# Side-chain changes in a nanobody directed at a TetR-type protein

The target is an HTH tetR-type domain-containing protein from Actinomycetes, possibly a single domain of it.

Target sequence: MSLNSAGVARRRRGPALEEALLDAAWTELTERGYDELTIDGVAVRAGTSRAVLYRRWPNKQELVLAAVAHEVAKDVVVAPDTGSLRGDAIALLRQANKVRVGLVVPLLTRLGGFYQQTGSSLADLETLVRGRRDAALNQAIQRAIDRGEIEPDQVTERIARLPVDLFRYEVLMTLRPLPDEAIEEIVDTVWLPLLERRNGS

Starting nanobody, numbered sequentially along the chain: QVQLVESGGGLVQAGGSLRLSCAASGSTDSIVVMGWYRQAPGKQRELVAAIFSSGNINYADSVKGRFTLSRDNAKNTVYLQMNSLKPEDTAVYYCNVLSLGQYWGQGTQVTVSS

Co-folded model of the target and the binder:
Amino acid sequence: MSLNSAGVARRRRGPALEEALLDAAWTELTERGYDELTIDGVAVRAGTSRAVLYRRWPNKQELVLAAVAHEVAKDVVVAPDTGSLRGDAIALLRQANKVRVGLVVPLLTRLGGFYQQTGSSLADLETLVRGRRDAALNQAIQRAIDRGEIEPDQVTERIARLPVDLFRYEVLMTLRPLPDEAIEEIVDTVWLPLLERRNGS
Amino acid sequence: QVQLVESGGGLVQAGGSLRLSCAASGSTDSIVVMGWYRQAPGKQRELVAAIFSSGNINYADSVKGRFTLSRDNAKNTVYLQMNSLKPEDTAVYYCNVLSLGQYWGQGTQVTVSS
Repeated sequence: MSLNSAGVARRRRGPALEEALLDAAWTELTERGYDELTIDGVAVRAGTSRAVLYRRWPNKQELVLAAVAHEVAKDVVVAPDTGSLRGDAIALLRQANKVRVGLVVPLLTRLGGFYQQTGSSLADLETLVRGRRDAALNQAIQRAIDRGEIEPDQVTERIARLPVDLFRYEVLMTLRPLPDEAIEEIVDTVWLPLLERRNGS
Repeated sequence: QVQLVESGGGLVQAGGSLRLSCAASGSTDSIVVMGWYRQAPGKQRELVAAIFSSGNINYADSVKGRFTLSRDNAKNTVYLQMNSLKPEDTAVYYCNVLSLGQYWGQGTQVTVSS
């Protein structure tokens, strides 16, 4: 393989092109729903040919799965470090609030035909999101342990996940962001007392 | 972030069997679906079988009843048992994992002779 006159290897455009195609597919999914989404429609939105899409994703199911994963990956989960478990948990749920409705609502409302055809469910796709959010909350919990704020034996896996699980449930049922007061209630009234009360009993 | 190791392809006579395996390693805690695609010369890549994190399995119509997909969760490994093989099953078989991105194996050749 020859280099150009400057000795620089030829650039690859695959990742940037794939991102644009997947963004177009996500937009088609949210606007039209799974049943009306077509590879031709995605190609038109992306300003490309059907052949470019088929080379990467031979069918609609594969394209939609890739678009969902791509959209989920945009949710950059930054573990907050506010100096307290309370502050970290509240900041994490506020961070989730900014992106969760724009992601969760289409997954629930626009993919019915996909779930029917593949035998999958929202729970399958939620797997994409849970790991990173759980890891961020676990980091906050570990810092709280290191500070002496809570004891390690106060924390079960179910208790550790509870703030994110309650948040997720409310978003799924209301299809709206949680108000700050609800976030504070989850943390202050429900979660933190469980970490203290277990040892006080 | 996910690495895939495939094995099990080869040459077999029509009516025979092969078993493919694909082991995923690396960042595996967000895997939504694992499975197999295949591509015959001059044709587009097509789904063969995929298993979702819930355990639900989706098979292509052309392989239902002949192929069985199974998963070992502890090893993040899927197995494709291919029975009653036909010359039409001749293709390169690719492992596919969907997590926060799509990951593909290098492909393994399956050749079914008459």

All structures and outcomes here are computed, so a prediction, not an experiment, decides how each variant is judged.

## The CDR1 and CDR3 loops

Step 1 changes the nanobody's valine 32 to isoleucine and leucine 98 to tyrosine, and predicted binding suffers. In the parent sequence, Val32 rests against target Asp124, Thr127 and Leu128, and Leu98 against target Leu65 and Ala69. The variant has no reliable placement. Both mutations add bulk, which may crowd sites that are already filled.

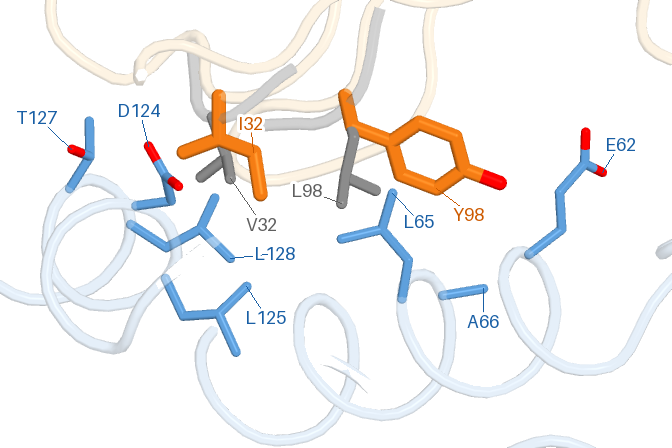
Valine 32 to isoleucine and leucine 98 to tyrosine near target Leu65, Asp124 and Leu128, with old side chains gray, new ones orange and target residues blue. Here and below, any dashes link polar atoms that lie close in one sampled model; the text counts only contacts that most of the models share.

In step 2, serine 99 to arginine and glutamine 102 to isoleucine are expected to weaken binding greatly. Ser99 only grazes target Ala69 and Leu128, as Gln102 does target Trp57, yet the variant cannot be positioned with confidence. A long, charged arginine may fit poorly beside those nonpolar residues.

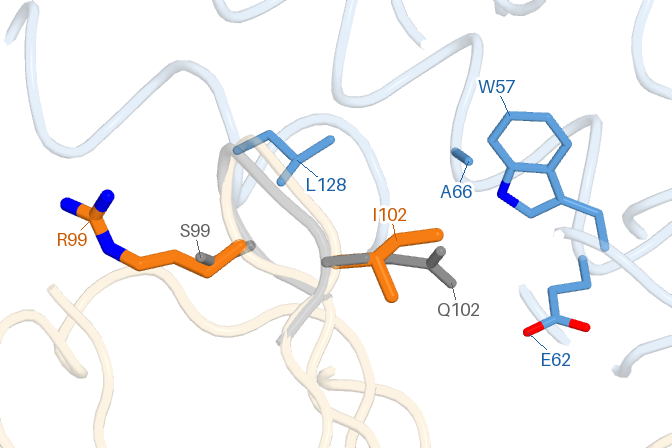
Serine 99 to arginine and glutamine 102 to isoleucine, overlaid on the parent's pose, with target Trp57, Ala66 and Leu128.

## CDR2 and its surroundings

Step 3, isoleucine 31 to leucine with asparagine 58 to glutamine, is predicted to leave the nanobody about as able to bind. Either residue at 31 just brushes target Thr127. Gln58, one carbon longer, turns a marginal contact with target Gln61 into a hydrogen bond, but the pair brings no net gain and is not kept.

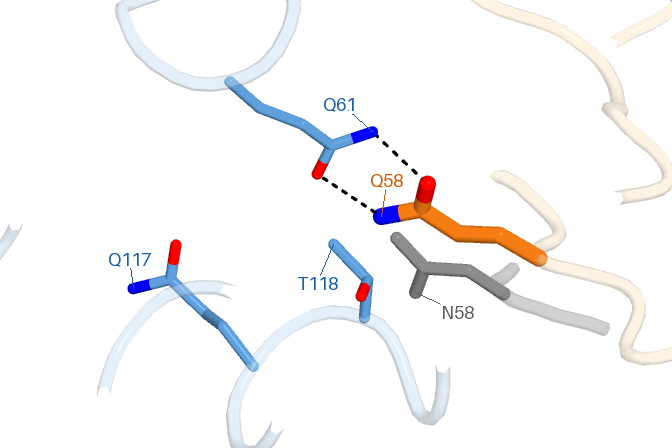
Asparagine 58 to glutamine beside target Gln61, Gln117 and Thr118.

With phenylalanine 52 to leucine and serine 53 to alanine in step 4, modelled binding declines. Phe52 lies across target Thr118, Ser120 and Asp124, while Ser53 hydrogen-bonds to that aspartate through both backbone and side chain. No dependable arrangement emerges once the ring and hydroxyl are gone, and either loss could contribute.

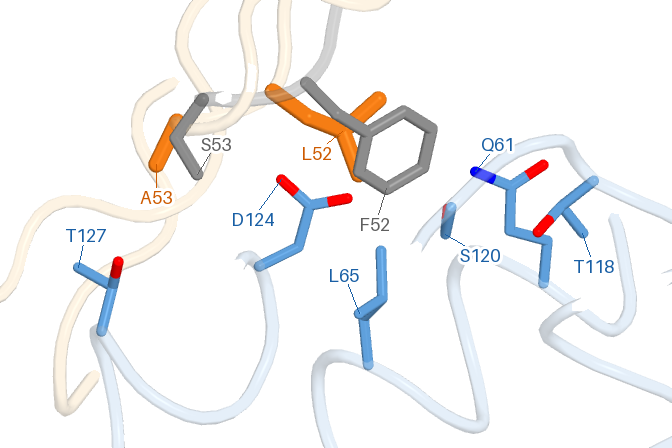
Phenylalanine 52 to leucine and serine 53 to alanine near target Thr118, Ser120 and Asp124.

Step 5 tries phenylalanine 52 to arginine and serine 53 to lysine, whose computed effect is to weaken binding sharply. Positive charges might seem suited to target Asp124, but no credible complex forms. Long, flexible side chains probably cannot reproduce the close fit of the originals.

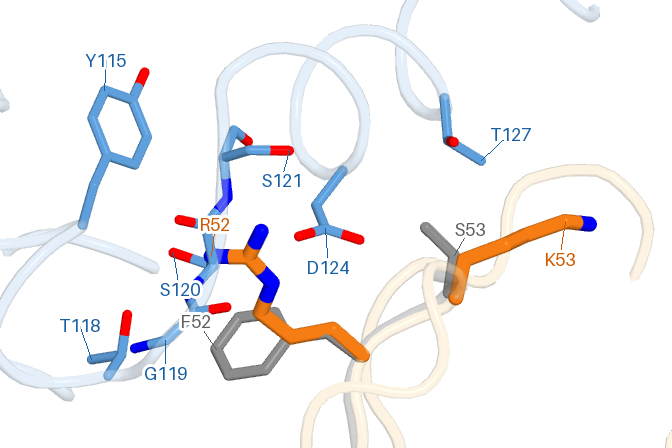
Phenylalanine 52 to arginine and serine 53 to lysine, overlaid on the parent's pose, with target Thr118, Ser120 and Asp124.

The step 6 variant, asparagine 56 to leucine with serine 99 to leucine, is predicted to be much less able to bind. Asn56 originally sits against target Gly119, and the variant's placement is uncertain. Leucine offers no polar group to that loop and may be too large at 99.

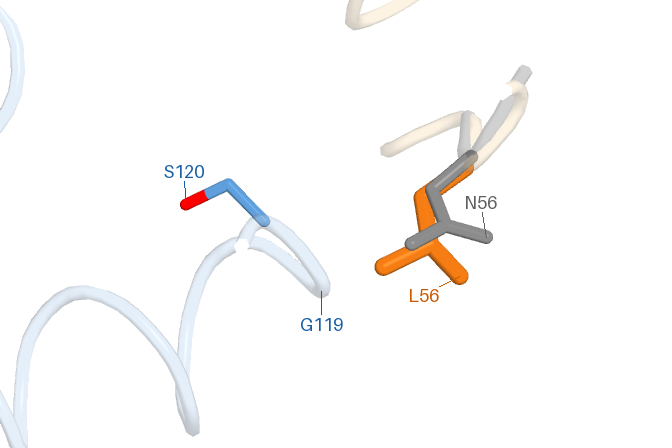
Asparagine 56 to leucine, overlaid on the parent's pose, beside target Gly119 and Ser120.

## The helical face opposite CDR3

For asparagine 58 to glutamine and leucine 100 to phenylalanine, in step 7, predicted binding improves. Gln58 again hydrogen-bonds to target Gln61. Leu100 contacts target Val72, Leu128 and Arg132, whereas Phe100 meets Ala73 along with the latter two. A broad ring plausibly fills this largely nonpolar space between helices more fully, although neither mutation is tested alone. Both enter the parent sequence.

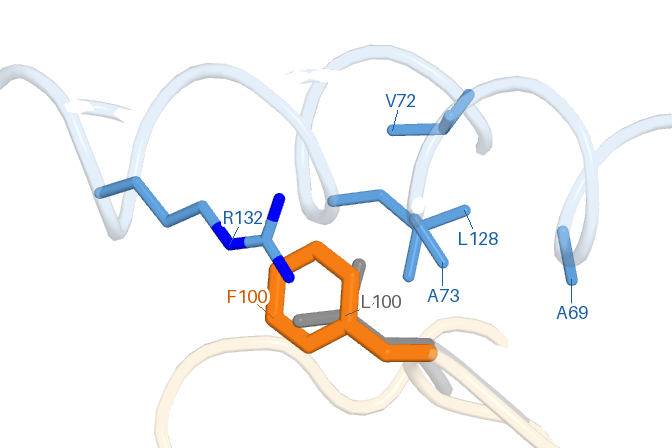
Leucine 100 to phenylalanine among target Val72, Ala73, Leu128 and Arg132.

In step 8, glutamine 58 to valine and serine 99 to tyrosine are expected to weaken binding severely. Valine cannot make the side-chain hydrogen bond to target Gln61, and tyrosine puts a large ring where serine sits near target Ala69 and Leu128. The resulting complex is too uncertain to interpret.

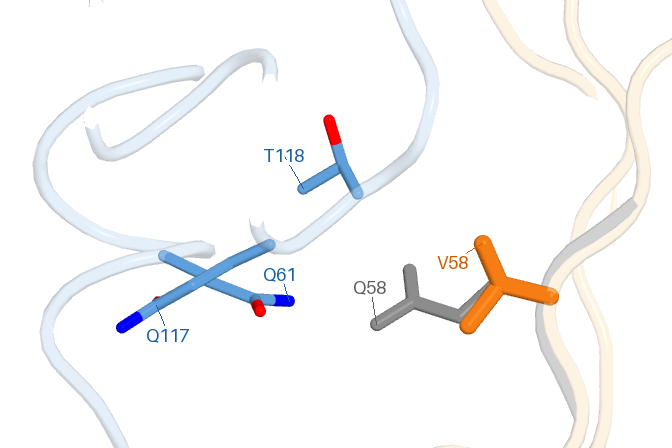
Glutamine 58 to valine, overlaid on the parent's pose, near target Gln61 and Thr118.

Step 9 combines leucine 98 to tyrosine with serine 99 to aspartate, leaving a nanobody predicted to bind far less well. No reliable orientation is found. Both mutations bring polar groups toward the hydrophobic patch of target Leu65, Ala69 and Leu128, where burying a carboxylate would be especially costly.

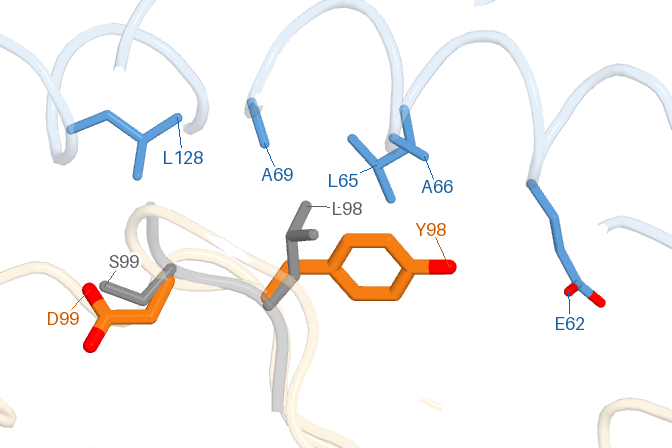
Leucine 98 to tyrosine and serine 99 to aspartate, overlaid on the parent's pose, with target Leu65, Ala69 and Leu128.

With valine 32 to leucine and leucine 98 to phenylalanine in step 10, computed binding suffers heavily. Val32 had packed against target Asp124 and Leu128, and Leu98 against target Leu65 and Ala69, but the variant has no trustworthy placement. Since both replacements are hydrophobic, size or shape is the likelier problem.

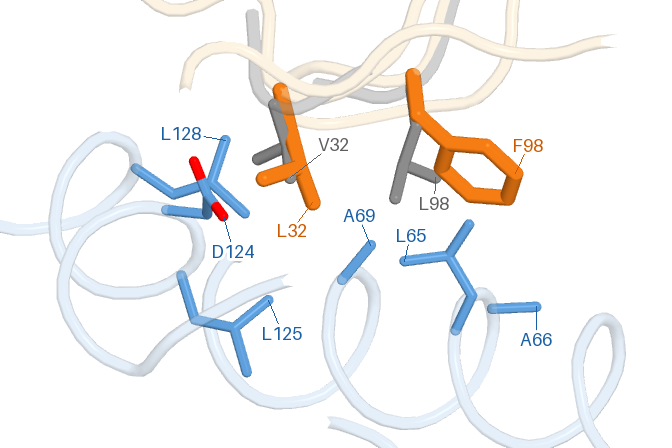
Valine 32 to leucine and leucine 98 to phenylalanine near target Leu65, Ala69 and Leu128.

Step 11 changes phenylalanine 52 to methionine and serine 99 to threonine, which is predicted to weaken binding greatly. Again the complex is poorly defined. Methionine lacks the flat face presented to target Thr118, Ser120 and Asp124, and even threonine's extra methyl group may be unwelcome at 99.

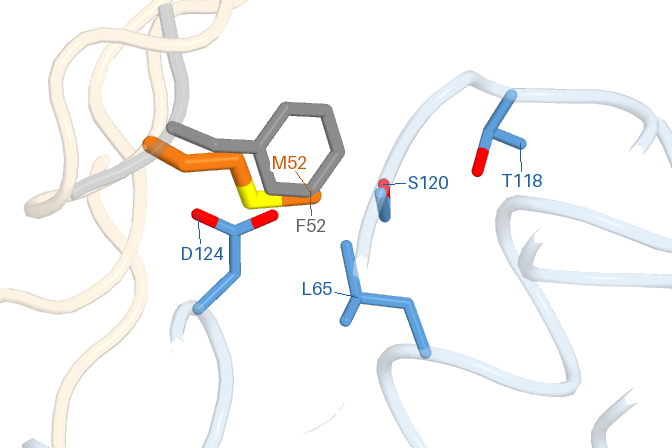
Phenylalanine 52 to methionine near target Thr118, Ser120 and Asp124.

## Around target Asp124 and Trp57

The step 12 variant, serine 30 to asparagine with serine 53 to valine, is expected to be better able to bind. Ser30's packing against target Leu128 gives way to light contacts from Asn30 with target Thr127, Leu128 and Gly131. Val53 trades serine's hydrogen bonds to target Asp124 and Thr127 for packing against Asp124, and the nanobody's Phe52 now reaches target Phe114. A closer seating of CDR2 may outweigh the lost bonds. The parent sequence takes both mutations.

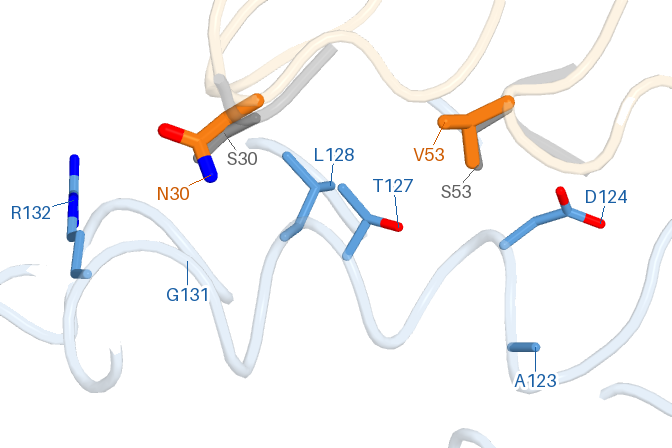
Serine 30 to asparagine and serine 53 to valine beside target Asp124, Thr127, Leu128 and Gly131.

For asparagine 30 to glutamine and glutamine 102 to lysine, in step 13, predicted binding falls steeply. Asn30 touches the target only lightly, but Gln102 by now hydrogen-bonds to target Trp57 and rests on Ala66. The variant cannot be placed reliably, perhaps because lysine's charged amine is a poor substitute for that neutral amide.

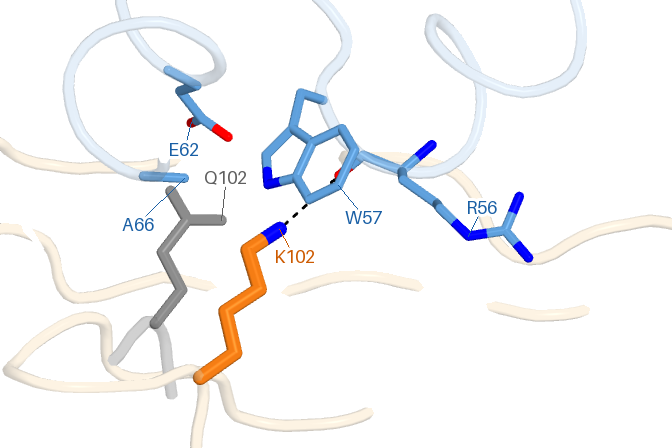
Glutamine 102 to lysine near target Arg56, Trp57 and Ala66.

In step 14, isoleucine 31 to serine and valine 53 to tyrosine are modelled as weakening binding. Position 31 still skims target Thr127. Tyr53 packs against target Asp124 and Thr127 and makes a backbone hydrogen bond to Asp124, while Asn30 settles against Thr127. However, the nanobody's Phe52 loses target Phe114, and its Gln102 loses the bond to target Trp57. The bulky ring may shift the whole binder, buying local contacts at the expense of others.

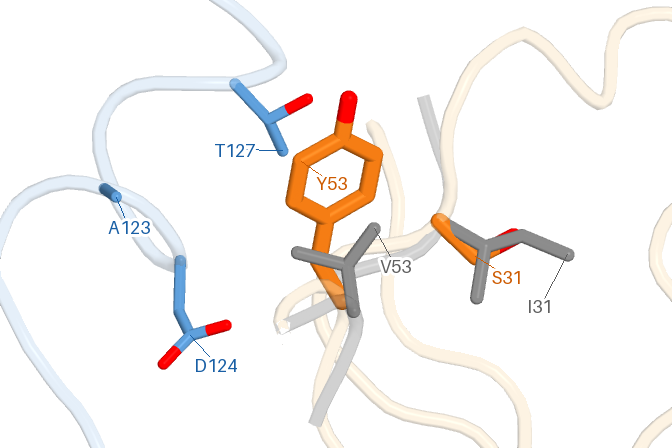
Isoleucine 31 to serine and valine 53 to tyrosine beside target Ala123, Asp124 and Thr127.

Step 15, phenylalanine 52 to tyrosine with asparagine 56 to alanine, is predicted to make the nanobody better able to bind. Tyr52 retains the ring's contacts with target Phe114, Thr118, Ser120 and Asp124. Ala56 gives up asparagine's packing and hydrogen bond to the backbone of target Gly119, and only grazes Gly119 and Ser120. These contacts do not explain the gain. Both mutations join the parent sequence.

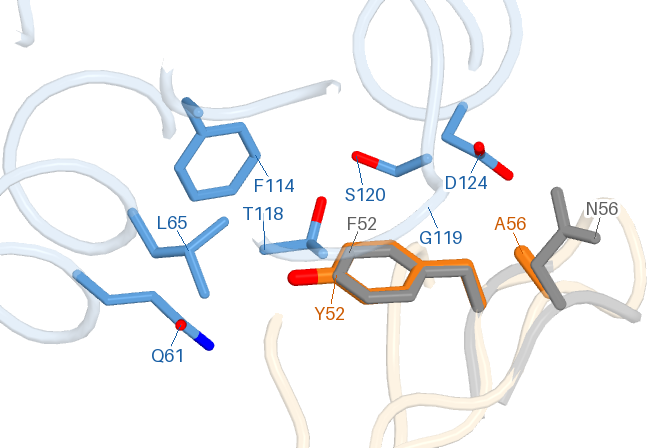
Phenylalanine 52 to tyrosine and asparagine 56 to alanine near target Phe114, Thr118, Gly119 and Ser120.

With valine 33 to glycine and tyrosine 52 to glutamate in step 16, expected binding suffers badly. Val33 had only just reached target Leu65, whereas Tyr52 was well packed, and no convincing complex remains. Glutamate replaces the ring with a charge that may repel target Asp124, and glycine may loosen CDR1.

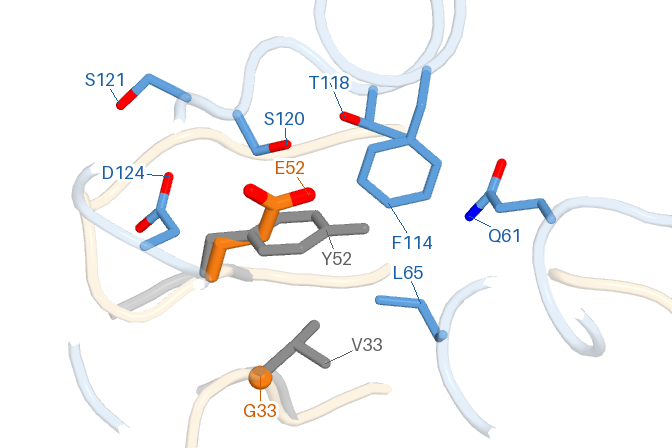
Valine 33 to glycine and tyrosine 52 to glutamate, overlaid on the parent's pose, with target Leu65, Phe114 and Asp124.

Step 17 changes tyrosine 52 to phenylalanine and serine 99 to glutamine, with the predicted effect of greatly weakening binding. The nanobody docks differently: residue 52 leaves its usual site for target Ala69, Val72, Ala73 and Leu128, and Gln99 moves to the edge of target Leu65. Because earlier parents accommodate Phe52, the larger residue at 99 is the more plausible cause, though it is not isolated.

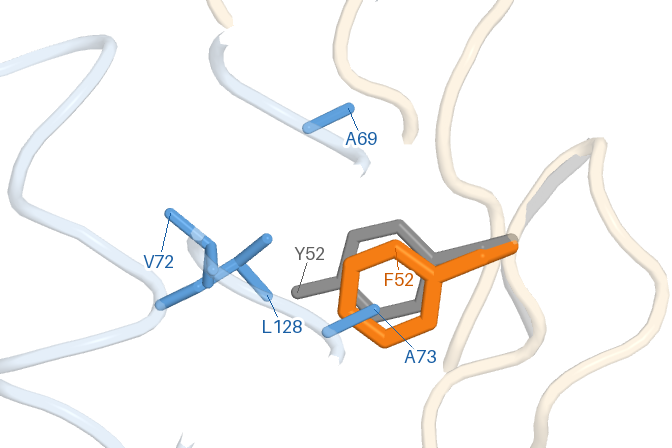
Tyrosine 52 to phenylalanine, with the old binder overlaid on the new pose, near target Ala69, Val72, Ala73 and Leu128.

## The interface as a whole

The best design is that of step 15, carrying Asn30, Tyr52, Val53, Ala56, Gln58 and Phe100. It is predicted to bind far better than the starting nanobody, with a confidently modelled interface.

Final sequence: QVQLVESGGGLVQAGGSLRLSCAASGSTDNIVVMGWYRQAPGKQRELVAAIYVSGAIQYADSVKGRFTLSRDNAKNTVYLQMNSLKPEDTAVYYCNVLSFGQYWGQGTQVTVSS

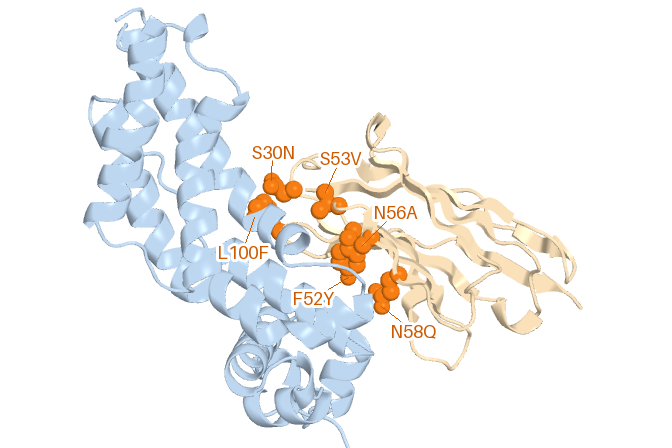
The final complex, with the target pale blue, the binder pale orange and side chains that differ from the start as orange spheres.

The predictions favor an aromatic ring at binder position 52, over target Phe114, Thr118 and Ser120, and another at 100, against target Val72, Leu128 and Arg132. Between them, they favor aliphatic residues of the original size: Val32 against target Asp124, Leu125 and Leu128, and Leu98 against target Leu65 and Ala69. A compact Val53 also suits the site beside target Asp124.

Polar contacts complete the modelled interface. Target Asp124 accepts hydrogen bonds from the backbone of binder residues 53 and 54 and from the Ser54 side chain, while binder Gln58 and Gln102 bond to target Gln61 and Trp57. In the unmutated framework, Tyr37 packs against target Glu62 and Gln44 against target Tyr54 and Pro58, and Arg45 forms a salt bridge with target Glu62 and a hydrogen bond to the backbone of target Arg56.

Since every step pairs two mutations, preferences at single positions remain inferences. The predictions nonetheless argue against enlarging residues 32 or 98, losing the ring at 52, placing long or bulky residues at 53, or removing the amide at 102. Above all they favor keeping serine at 99: it makes little contact itself, yet every variant that replaces it is predicted to bind far worse.